Tuning an antibody Fv against a DUF503 protein

The target is a DUF503 domain-containing protein: MVVGTLRVTLSLDGAQSLKEKRRIVQSLVQRLHNEFPVSVSEVDDHEVWTRATLGVAYVSNDGRHADRVLAQVVRYLEREREAYVVDYEVEIR

The starting Fv, with heavy (HC) and light (LC) chains each numbered sequentially: VH: QVQLQESGPELVKPGASVKISCKASGYTFTDYDMSWVKQSNGKSLEWIGIIDPFFGKTNYNQKFKGKATLTVDQASSTAYMQLNSLTSEDSAVYYCVRFDFKLAKFDYWGQGTTLTVSS VL: DIVLTQSPSSIYASLGERVTLTCKASQDVYNRLNWFQQKPGKSPKTLIYRASELMDGVPSRFSGGGSGQDYSLTISSLEFEDIGIYYCLQLKGDTFTFGGGTRLEIK

Here is the predicted structure of the unmutated complex.
């Protein structure tokens, strides 16, 4: 059993309130759940409206498969217009 | 060790199509994305697009949508780029290059394929 | 599209000199910037990734720096083998773009 994890930091410089940030992040999380077989949640920066940190997890029997799923998650996030990928880190455990 | 071997030079007529190949060796082909780059006049560089050979998913530079089609053959560890409706503006050197998404780098480049479109 | 502007377009320098090339992005690229070298008639060779990380086998006289929109490549002591064209490349977002290049020559 292999677990792939992705920690991604997003910039939301256009957000004007925590309410606006929460809408953007909730939309992202729901879309990631719909598009990918992953577990996703906001794992840090909850009280900062200009930044969000997402945690993504994928369970597989194959570390290469987990790696490629997480690569596709990152590529999906790179297309976002309301949130910008600042940095990310992938680990396969 | 890691090598990307492109197909040889092509001389083609306007309106034709061409398919350039990029054979990968020295690594597991499906572990990395493959990108394609156009170099015009020995200097000007443009990104064409990228393919994930594991899922077959592509992303194209808008400029090259309809011009270029990226595919892979996993069994032969080979990436392909087809260019359609060729004009003299398509004359260039074309590179395949491996993309490492974890480190955000183009790490290994093919030797280049010279395409000449001439009447 | 993110525009990368390299300057100067050409550098003429003596052996042993310190040389600095710049790359300015039209927006923050969050350090997803590569530098690569192309010698005449050869394919590109990547030198630096993530703005400042050296590729394996690249001499330590090469270094990268900067952040946000402003990036630089420095050669601490120019050698004859360093002749060529140097490009920056940004890998942010879904469309990758290149700088116009800086030609480095030895006078």
């Amino acid at each position: 059993m292999v677990v792939g994890t992705l920690r991604v930091t997003l910039s939301l410089d256009g957000a004007q309130s925590l309410k606006e940030k929460r809408r953007i992040v909730q939309s992202l999380v729901q879309r990631l759940h719909n598009e990918f077989p992953v577990s996703v949640s906001e794992v840090d920066d909850h009280e900062v409206w200009t930044r969000a940190t997402l945690g993504v997890a994928y369970v597989s029997n194959d570390g290469r498969h987990a790696d490629r799923v997480l690569a596709q998650v990152v590529r999906y996030l790179e297309r976002e217009r309301e949130a910008y990928v600042v940095d990310y880190e992938v680990e396969i455990r | 060790q890691v090598q990307l071997q492109e197909s040889g030079p092509e001389l083609v007529k306007p309106g034709a199509s061409v398919k350039i190949s990029c054979k990968a060796s020295g690594y597991t082909f499906t572990d990395y994305d493959m990108s394609w780059v156009k170099q015009s006049n020995g200097k000007s560089l443009e990104w064409i697009g990228i393919i994930d050979p594991f899922f077959g998913k592509t992303n194209y530079n808008q400029k090259f949508k309809g011009k270029a089609t990226l595919t892979v053959d996993q069994a032969s560890s080979t990436a392909y780029m087809q260019l359609n409706s060729l004009t003299s503006e398509d004359s260039a050197v074309y590179y395949c290059v491996r993309f490492d998404f974890k480190l955000a780098k183009f790490d290994y480049w093919g030797q280049g394929t010279t395409l000449t479109v001439s009447s | 599209d993110i525009v990368l502007t390299q300057s100067p377009s050409s550098i003429y320098a003596s052996l042993g000199e310190r040389v600095t090339l710049t790359c300015k992005a039209s927006q923050d690229v969050y350090n997803r910037l590569n530098w690569f070298q192309q010698k005449p008639g050869k394919s590109p060779k990547t030198l630096i990734y993530r703005a400042s990380e050296l590729m394996d086998g690249v001499p330590s006289r090469f270094s990268g720096g900067g952040s946000g929109q402003d990036y630089s490549l420095t050669i601490s002591s120019l050698e004859f083998e360093d002749i060529g064209i140097y490009y920056c490349l940004q890998l942010k977002g879904d469309t990758f773009t290149f700088g116009g290049g800086t030609r480095l020559e030895i006078k």

None of these binders was made or assayed, and both the structures and the effects on binding are computed.

What happens when HC F55→W puts a larger ring into CDR-H2?

Result: Predicted affinity decreases sharply. The original phenylalanine lies against the target's H65, R68, V69 and Q72, all in a helix, whereas the tryptophan variant has no reliable bound structure. The double ring may be too bulky for this surface. The starting design remains the current lead.

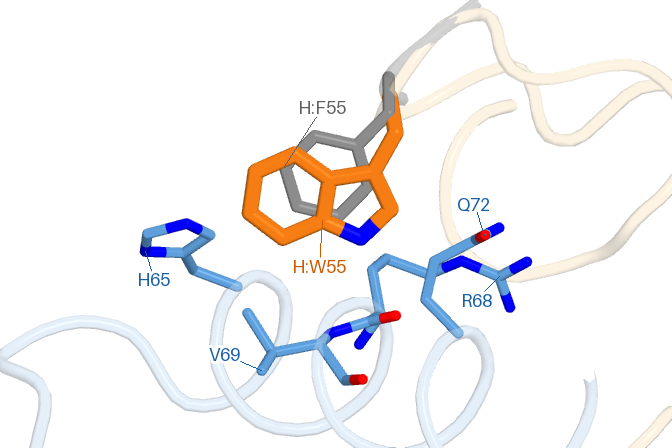
HC F55→W overlaid on the earlier pose, with the old side chain gray, the new one orange, and target H65, R68, V69 and Q72 blue. These views use one predicted model apiece and draw its polar contacts as dashes; the text counts only contacts that most of the models share.

How does the combination HC F55→L / HC K57→N / HC A104→L fare?

Result: Predicted binding is greatly reduced. In the lead, HC F55 covers the helix, HC K57 rests on target Q72, and HC A104 just grazes target Y88. The variant cannot be placed with confidence, and no single replacement can take the blame.

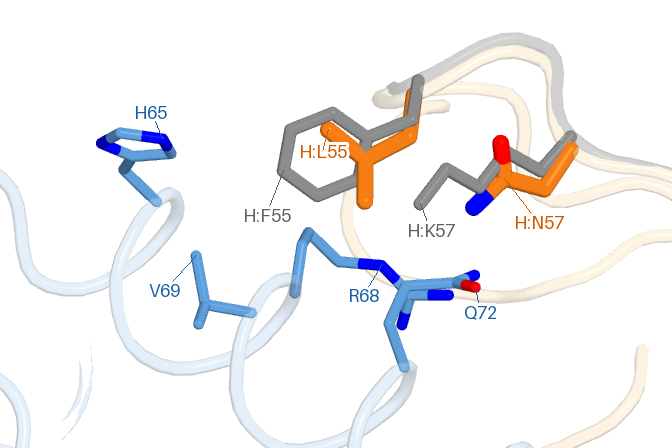
HC F55→L / HC K57→N overlaid on the earlier pose, beside target H65, R68, V69 and Q72.

What if LC R32→K exchanges one positive side chain for another in CDR-L1?

Result: This replacement is predicted to boost binding, and the variant becomes the current lead. Lysine keeps the salt bridge to target E78 and the hydrogen bond to the backbone of target V85, while giving up arginine's packing against V85.

Elsewhere, HC D52 settles against target Q72, LC K92 meets target Y84, and HC F101 trades its contact with target L70 for one with V74. The slimmer cation may let the neighboring loops seat better while preserving the charge pair.

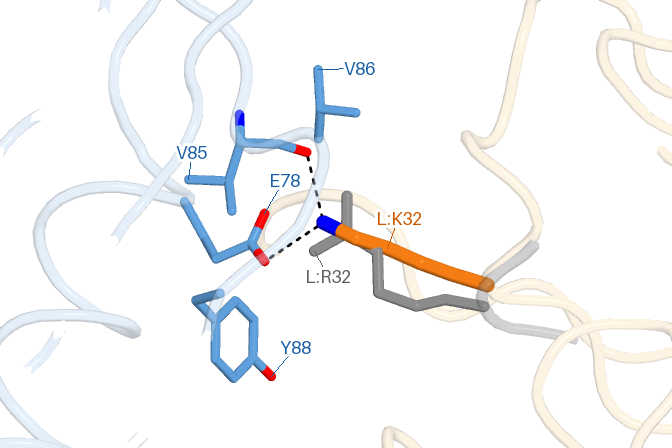
LC R32→K with target E78, V85, V86 and Y88.

What does LC F96→W do in CDR-L3?

Result: It is predicted to diminish binding severely. The phenylalanine only brushes target R75, yet with tryptophan there is no dependable model of the complex. So slight a contact does not explain the size of the loss.

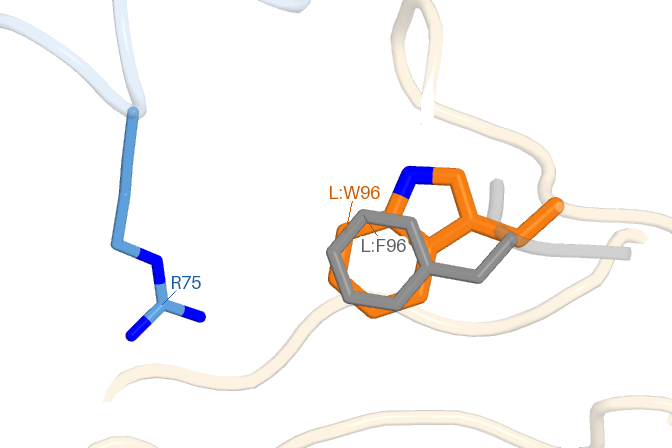
LC F96→W near target R75.

How does the lead respond to HC D52→E / HC F55→D / LC K32→Y?

Result: Predicted affinity decreases steeply. In the lead, HC D52 pairs with target R68 and hydrogen-bonds to Q72, HC F55 lies over target R68, V69 and Q72, and LC K32 pairs with target E78. The variant's binding mode is unresolved. Lengthening the acid, removing the ring and losing the positive charge could each contribute.

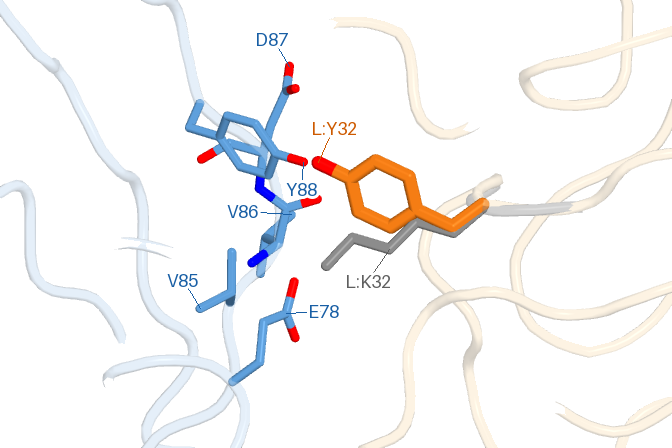
LC K32→Y overlaid on the earlier pose, with target E78, V85, V86, D87 and Y88.

What comes of HC T28→W / HC D33→Q / LC Y30→H?

Result: Predicted binding is strongly reduced, and no convincing complex emerges. Beforehand, HC T28 hydrogen-bonds to target R64, HC D33 forms a salt bridge with target R68, and LC Y30 leans on target Y84 and V86. Neutral glutamine cannot reproduce that salt bridge, but its effect is entangled with the other two replacements.

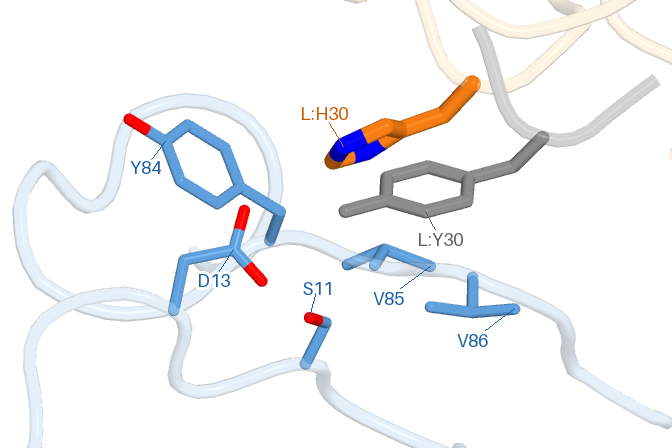
LC Y30→H with target S11, D13, Y84, V85 and V86.

What happens with a small polar residue in CDR-L1, LC K32→S?

Result: This is predicted to diminish binding greatly, leaving the Fv's position uncertain. Lysine reaches both target E78 and the backbone of V85. Serine is uncharged and probably too short to do that job, which both lysine and arginine manage.

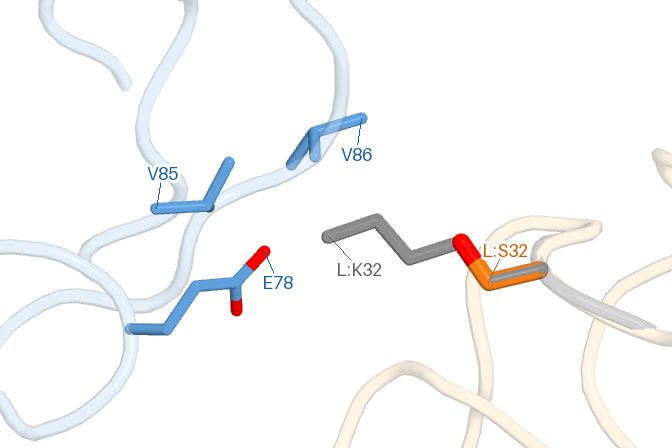
LC K32→S overlaid on the earlier pose, near target E78, V85 and V86.

What is the effect of HC D31→G / HC D33→Q / LC K32→G?

Result: Predicted affinity decreases by a wide margin. The old side chains form salt bridges with target R64, R68 and E78, respectively, and all the new residues are neutral. Lost charge pairing is a plausible cause, though there is no trustworthy structure to inspect and the effects cannot be separated.

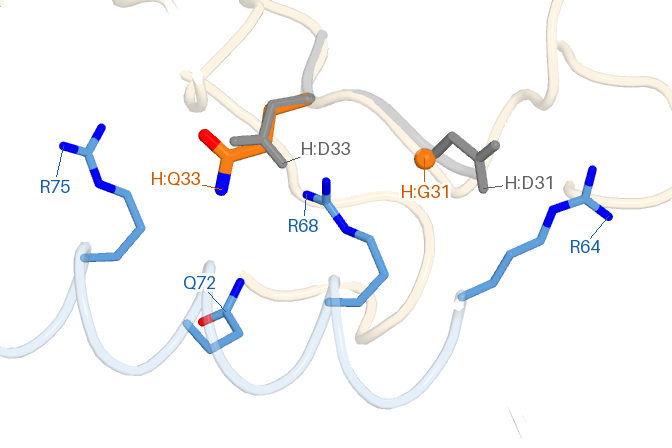
HC D31→G / HC D33→Q overlaid on the earlier pose, with target R64, R68, Q72 and R75.

What difference does the added hydroxyl of HC F55→Y make?

Result: Predicted binding is much reduced. Phenylalanine sits against target R68, V69 and Q72 in the current lead, while the tyrosine variant finds no well-defined placement. Since tryptophan also fares poorly, this site seems to have little room for a ring that is larger or more polar.

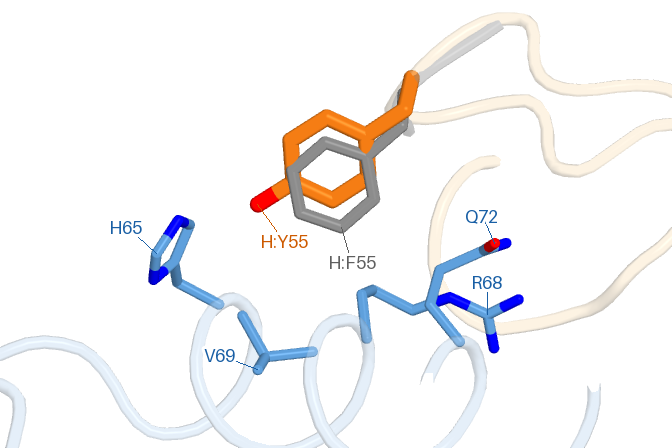
HC F55→Y overlaid on the earlier pose, beside target H65, R68, V69 and Q72.

How do the conservative replacements HC F54→Y / HC F101→W / HC K102→R play out?

Result: Predicted affinity increases, and all three are carried into the new lead. HC Y54 still lies against target H65 and R68 and adds a hydrogen bond to H65. HC R102 preserves lysine's salt bridge to target D67 and its contact with V90.

HC W101 keeps the contacts with target A71, V74, Y88 and V90, along with the backbone hydrogen bond to Y88. Its larger ring also reaches target L70 and D67, and it hydrogen-bonds to D67. Elsewhere, HC N59 now touches target R75. An indole, with its broad face and polar NH, seems well suited to a hydrophobic patch edged by an acid, but this variant cannot assign the gain to one replacement.

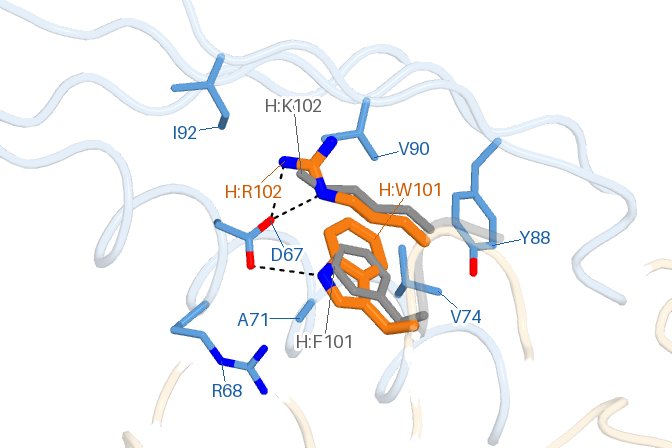
HC F101→W / HC K102→R with target D67, R68, A71, V74, Y88, V90 and I92.

What if LC Y30→M swaps a ring for a flexible chain?

Result: The swap is predicted to diminish binding sharply. Tyrosine spans target Y84 and V86, both strand residues, whereas methionine reaches only V86. HC D52 also loses its packing against target Q72. A flat ring probably covers this surface better than a narrow chain can.

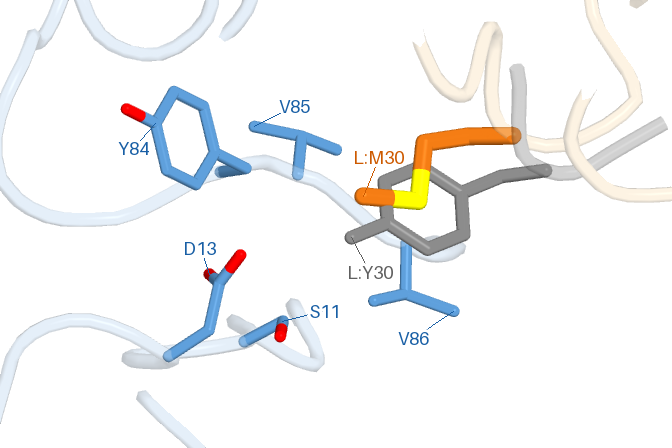
LC Y30→M with target S11, D13, Y84, V85 and V86.

What follows from giving CDR-L3 an extra aromatic side chain with LC G93→Y?

Result: Predicted binding is greatly reduced. Glycine's backbone hydrogen bond to target E78 disappears, and the tyrosine merely skims target Y84. LC K92 gains a salt bridge to target E78, plus packing and a hydrogen bond with V85. However, packing is lost between HC D52 and target Q72, HC N59 and target R75, and LC Y30 and target Y84. The ring appears to shift the interface while contributing little itself.

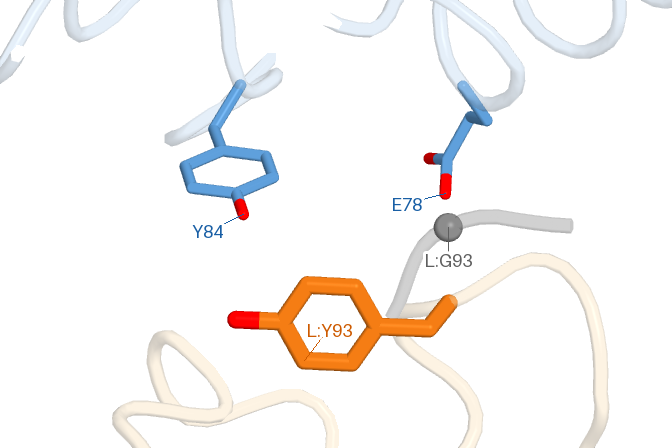
LC G93→Y near target E78 and Y84.

How does a larger hydrophobic residue in CDR-H3, HC A104→I, behave?

Result: Predicted binding is improved, making this the current lead. Alanine has no consistent contact with the target, while isoleucine reaches target Y88. A salt bridge also appears between LC D94 and target R81. The branched side chain plausibly fills spare space beside the aromatic ring. Leucine was tried here only alongside two other replacements, so that earlier loss says little about this position.

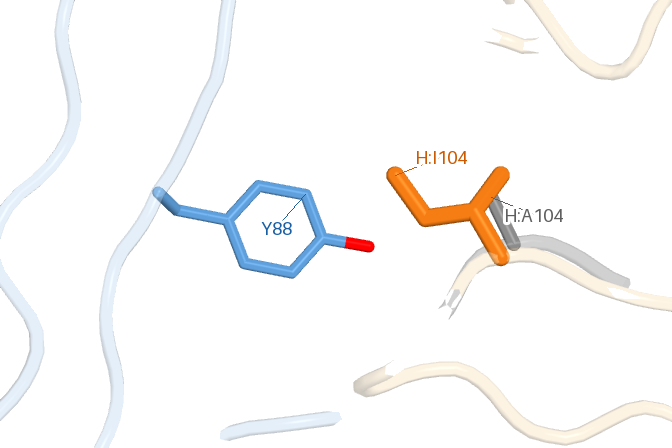
HC A104→I beside target Y88.

Where does HC Y54→K / HC R102→K / LC F96→Y take the design?

Result: Predicted affinity decreases drastically, with no credible bound arrangement. The variant removes the HC Y54 ring from target H65 and R68, shortens the cation paired with target D67, and adds a hydroxyl to a ring that hardly meets target R75. HC K102 made the D67 salt bridge in earlier leads, so the other two replacements look more suspect, though neither is isolated.

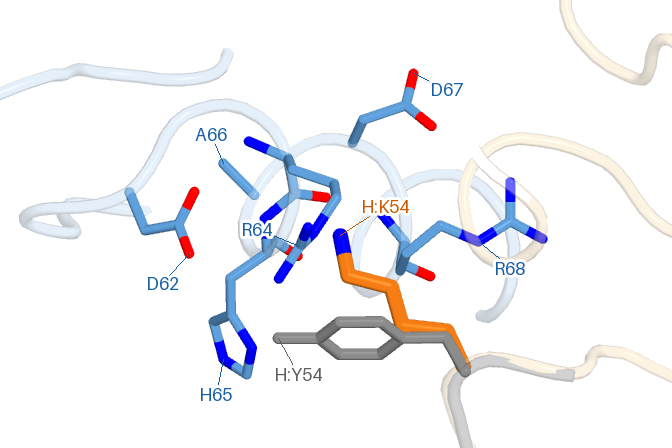
HC Y54→K overlaid on the earlier pose, with target D62, R64, H65, A66, D67 and R68.

What about a small side chain in CDR-L3, LC G93→S?

Result: Serine is predicted to diminish binding, though less severely than tyrosine did. The backbone hydrogen bond to target E78 again disappears, leaving only a glancing contact. Since small and large side chains both break this bond, it may depend on a backbone shape or close approach that glycine allows.

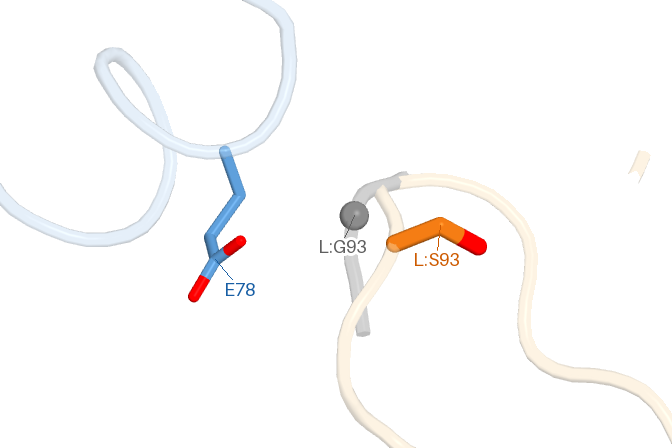
LC G93→S next to target E78.

What does HC D52→E do on its own?

Result: Predicted affinity decreases. Glutamate keeps the salt bridge to target R68 and lies against that residue, but loses aspartate's hydrogen bond and packing with target Q72. HC D33 gains a salt bridge to target R75, while LC K92 loses contact with target Y84. The charge is the same, so the shorter acid probably has the better geometry for engaging R68 and Q72 together.

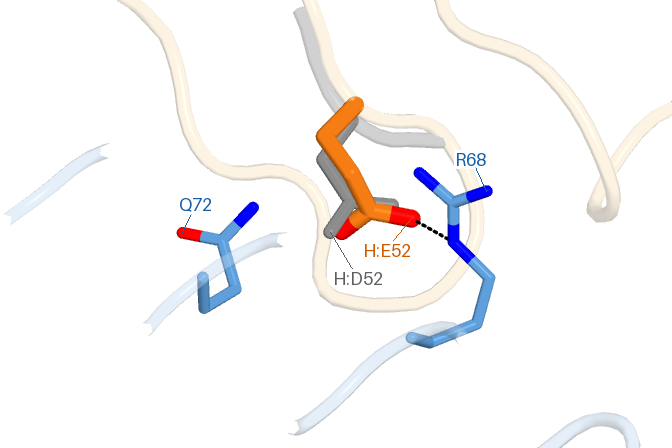
HC D52→E with target R68 and Q72.

What happens when HC R102→F trades a charge for a ring?

Result: Predicted binding is severely reduced, and the complex can no longer be modelled reliably. Arginine pairs with target D67 and rests against V90, as lysine did before it. Phenylalanine might supply hydrophobic contact but cannot form the salt bridge, which suggests that the positive charge matters here.

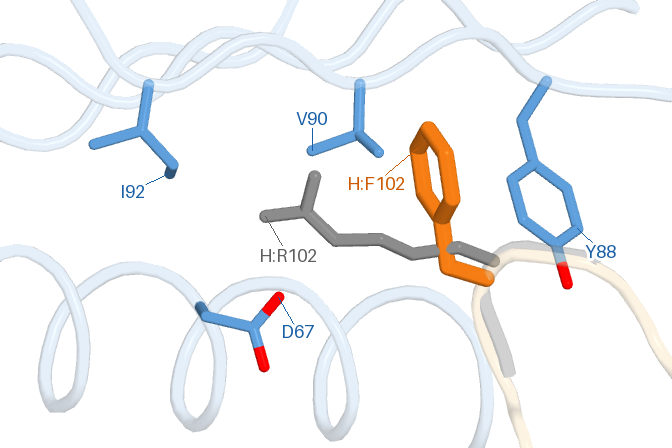
HC R102→F overlaid on the earlier pose, near target D67, Y88, V90 and I92.

What if HC Y54→F restores the original residue?

Result: Predicted binding is essentially unchanged, and the current lead keeps its tyrosine. Phenylalanine still covers target H65 and R68 but lacks the hydrogen bond to H65. The contact of HC F55 with target H65 and the salt bridge from LC D94 to target R81 also drop out. The hydroxyl seems dispensable, which points to HC F101→W, HC K102→R or both as the likely source of the earlier joint gain.

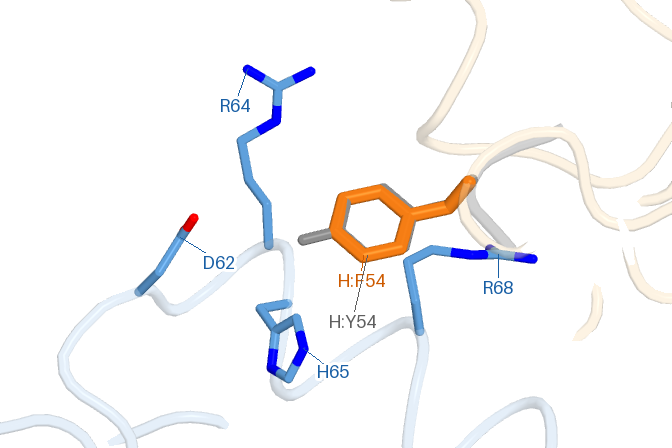
HC Y54→F with target D62, R64, H65 and R68.

The best design overall carries HC F54→Y / HC F101→W / HC K102→R / HC A104→I / LC R32→K. Its predicted binding is greatly improved over the start, and its interface is modelled with confidence.

Its sequence is: VH: QVQLQESGPELVKPGASVKISCKASGYTFTDYDMSWVKQSNGKSLEWIGIIDPYFGKTNYNQKFKGKATLTVDQASSTAYMQLNSLTSEDSAVYYCVRFDWRLIKFDYWGQGTTLTVSS VL: DIVLTQSPSSIYASLGERVTLTCKASQDVYNKLNWFQQKPGKSPKTLIYRASELMDGVPSRFSGGGSGQDYSLTISSLEFEDIGIYYCLQLKGDTFTFGGGTRLEIK

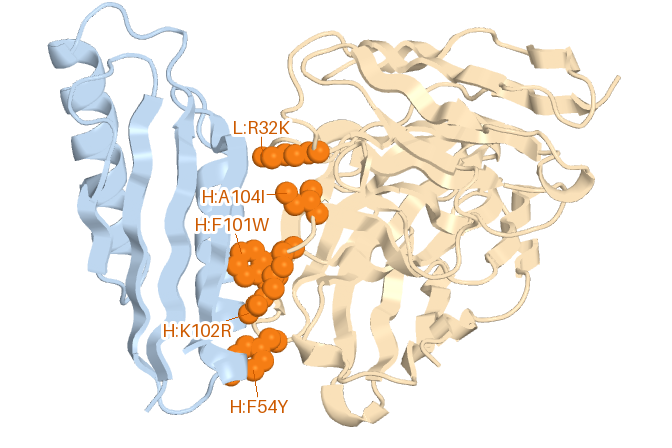
The whole final complex, with the target pale blue, the binder pale orange, and side chains that differ from the start as orange spheres.

So what does this target want from a binder? The predictions favor a CDR-H3 that covers the hydrophobic surface formed by target helix residues L70, A71 and V74 and strand residues Y88 and V90. A large aromatic, HC W101, spans that surface, and the branched HC I104 adds contact with target Y88. Beside them, HC position 102 calls for a long positive side chain to pair with target D67.

Along the helix, the models favor acids and compact rings. HC D33 and HC D52 pair with target R68, and the short HC D52 also engages target Q72. Phenylalanine is preferred at HC position 55, while phenylalanine and tyrosine serve about equally at HC position 54. On the light chain, the favored residues are LC K32 for target E78 and the V85 backbone, the aromatic LC Y30 across target Y84 and V86, and LC G93 for its backbone hydrogen bond to target E78.

The predictions argue against enlarging HC F55, putting tryptophan in place of LC F96, lengthening HC D52, removing the charge of HC R102 or LC K32, exchanging the LC Y30 ring for a flexible chain, or adding a side chain at LC G93. Every variant with improved predicted binding keeps the charge pairs to target D67, R68 and E78 and adds packing around them.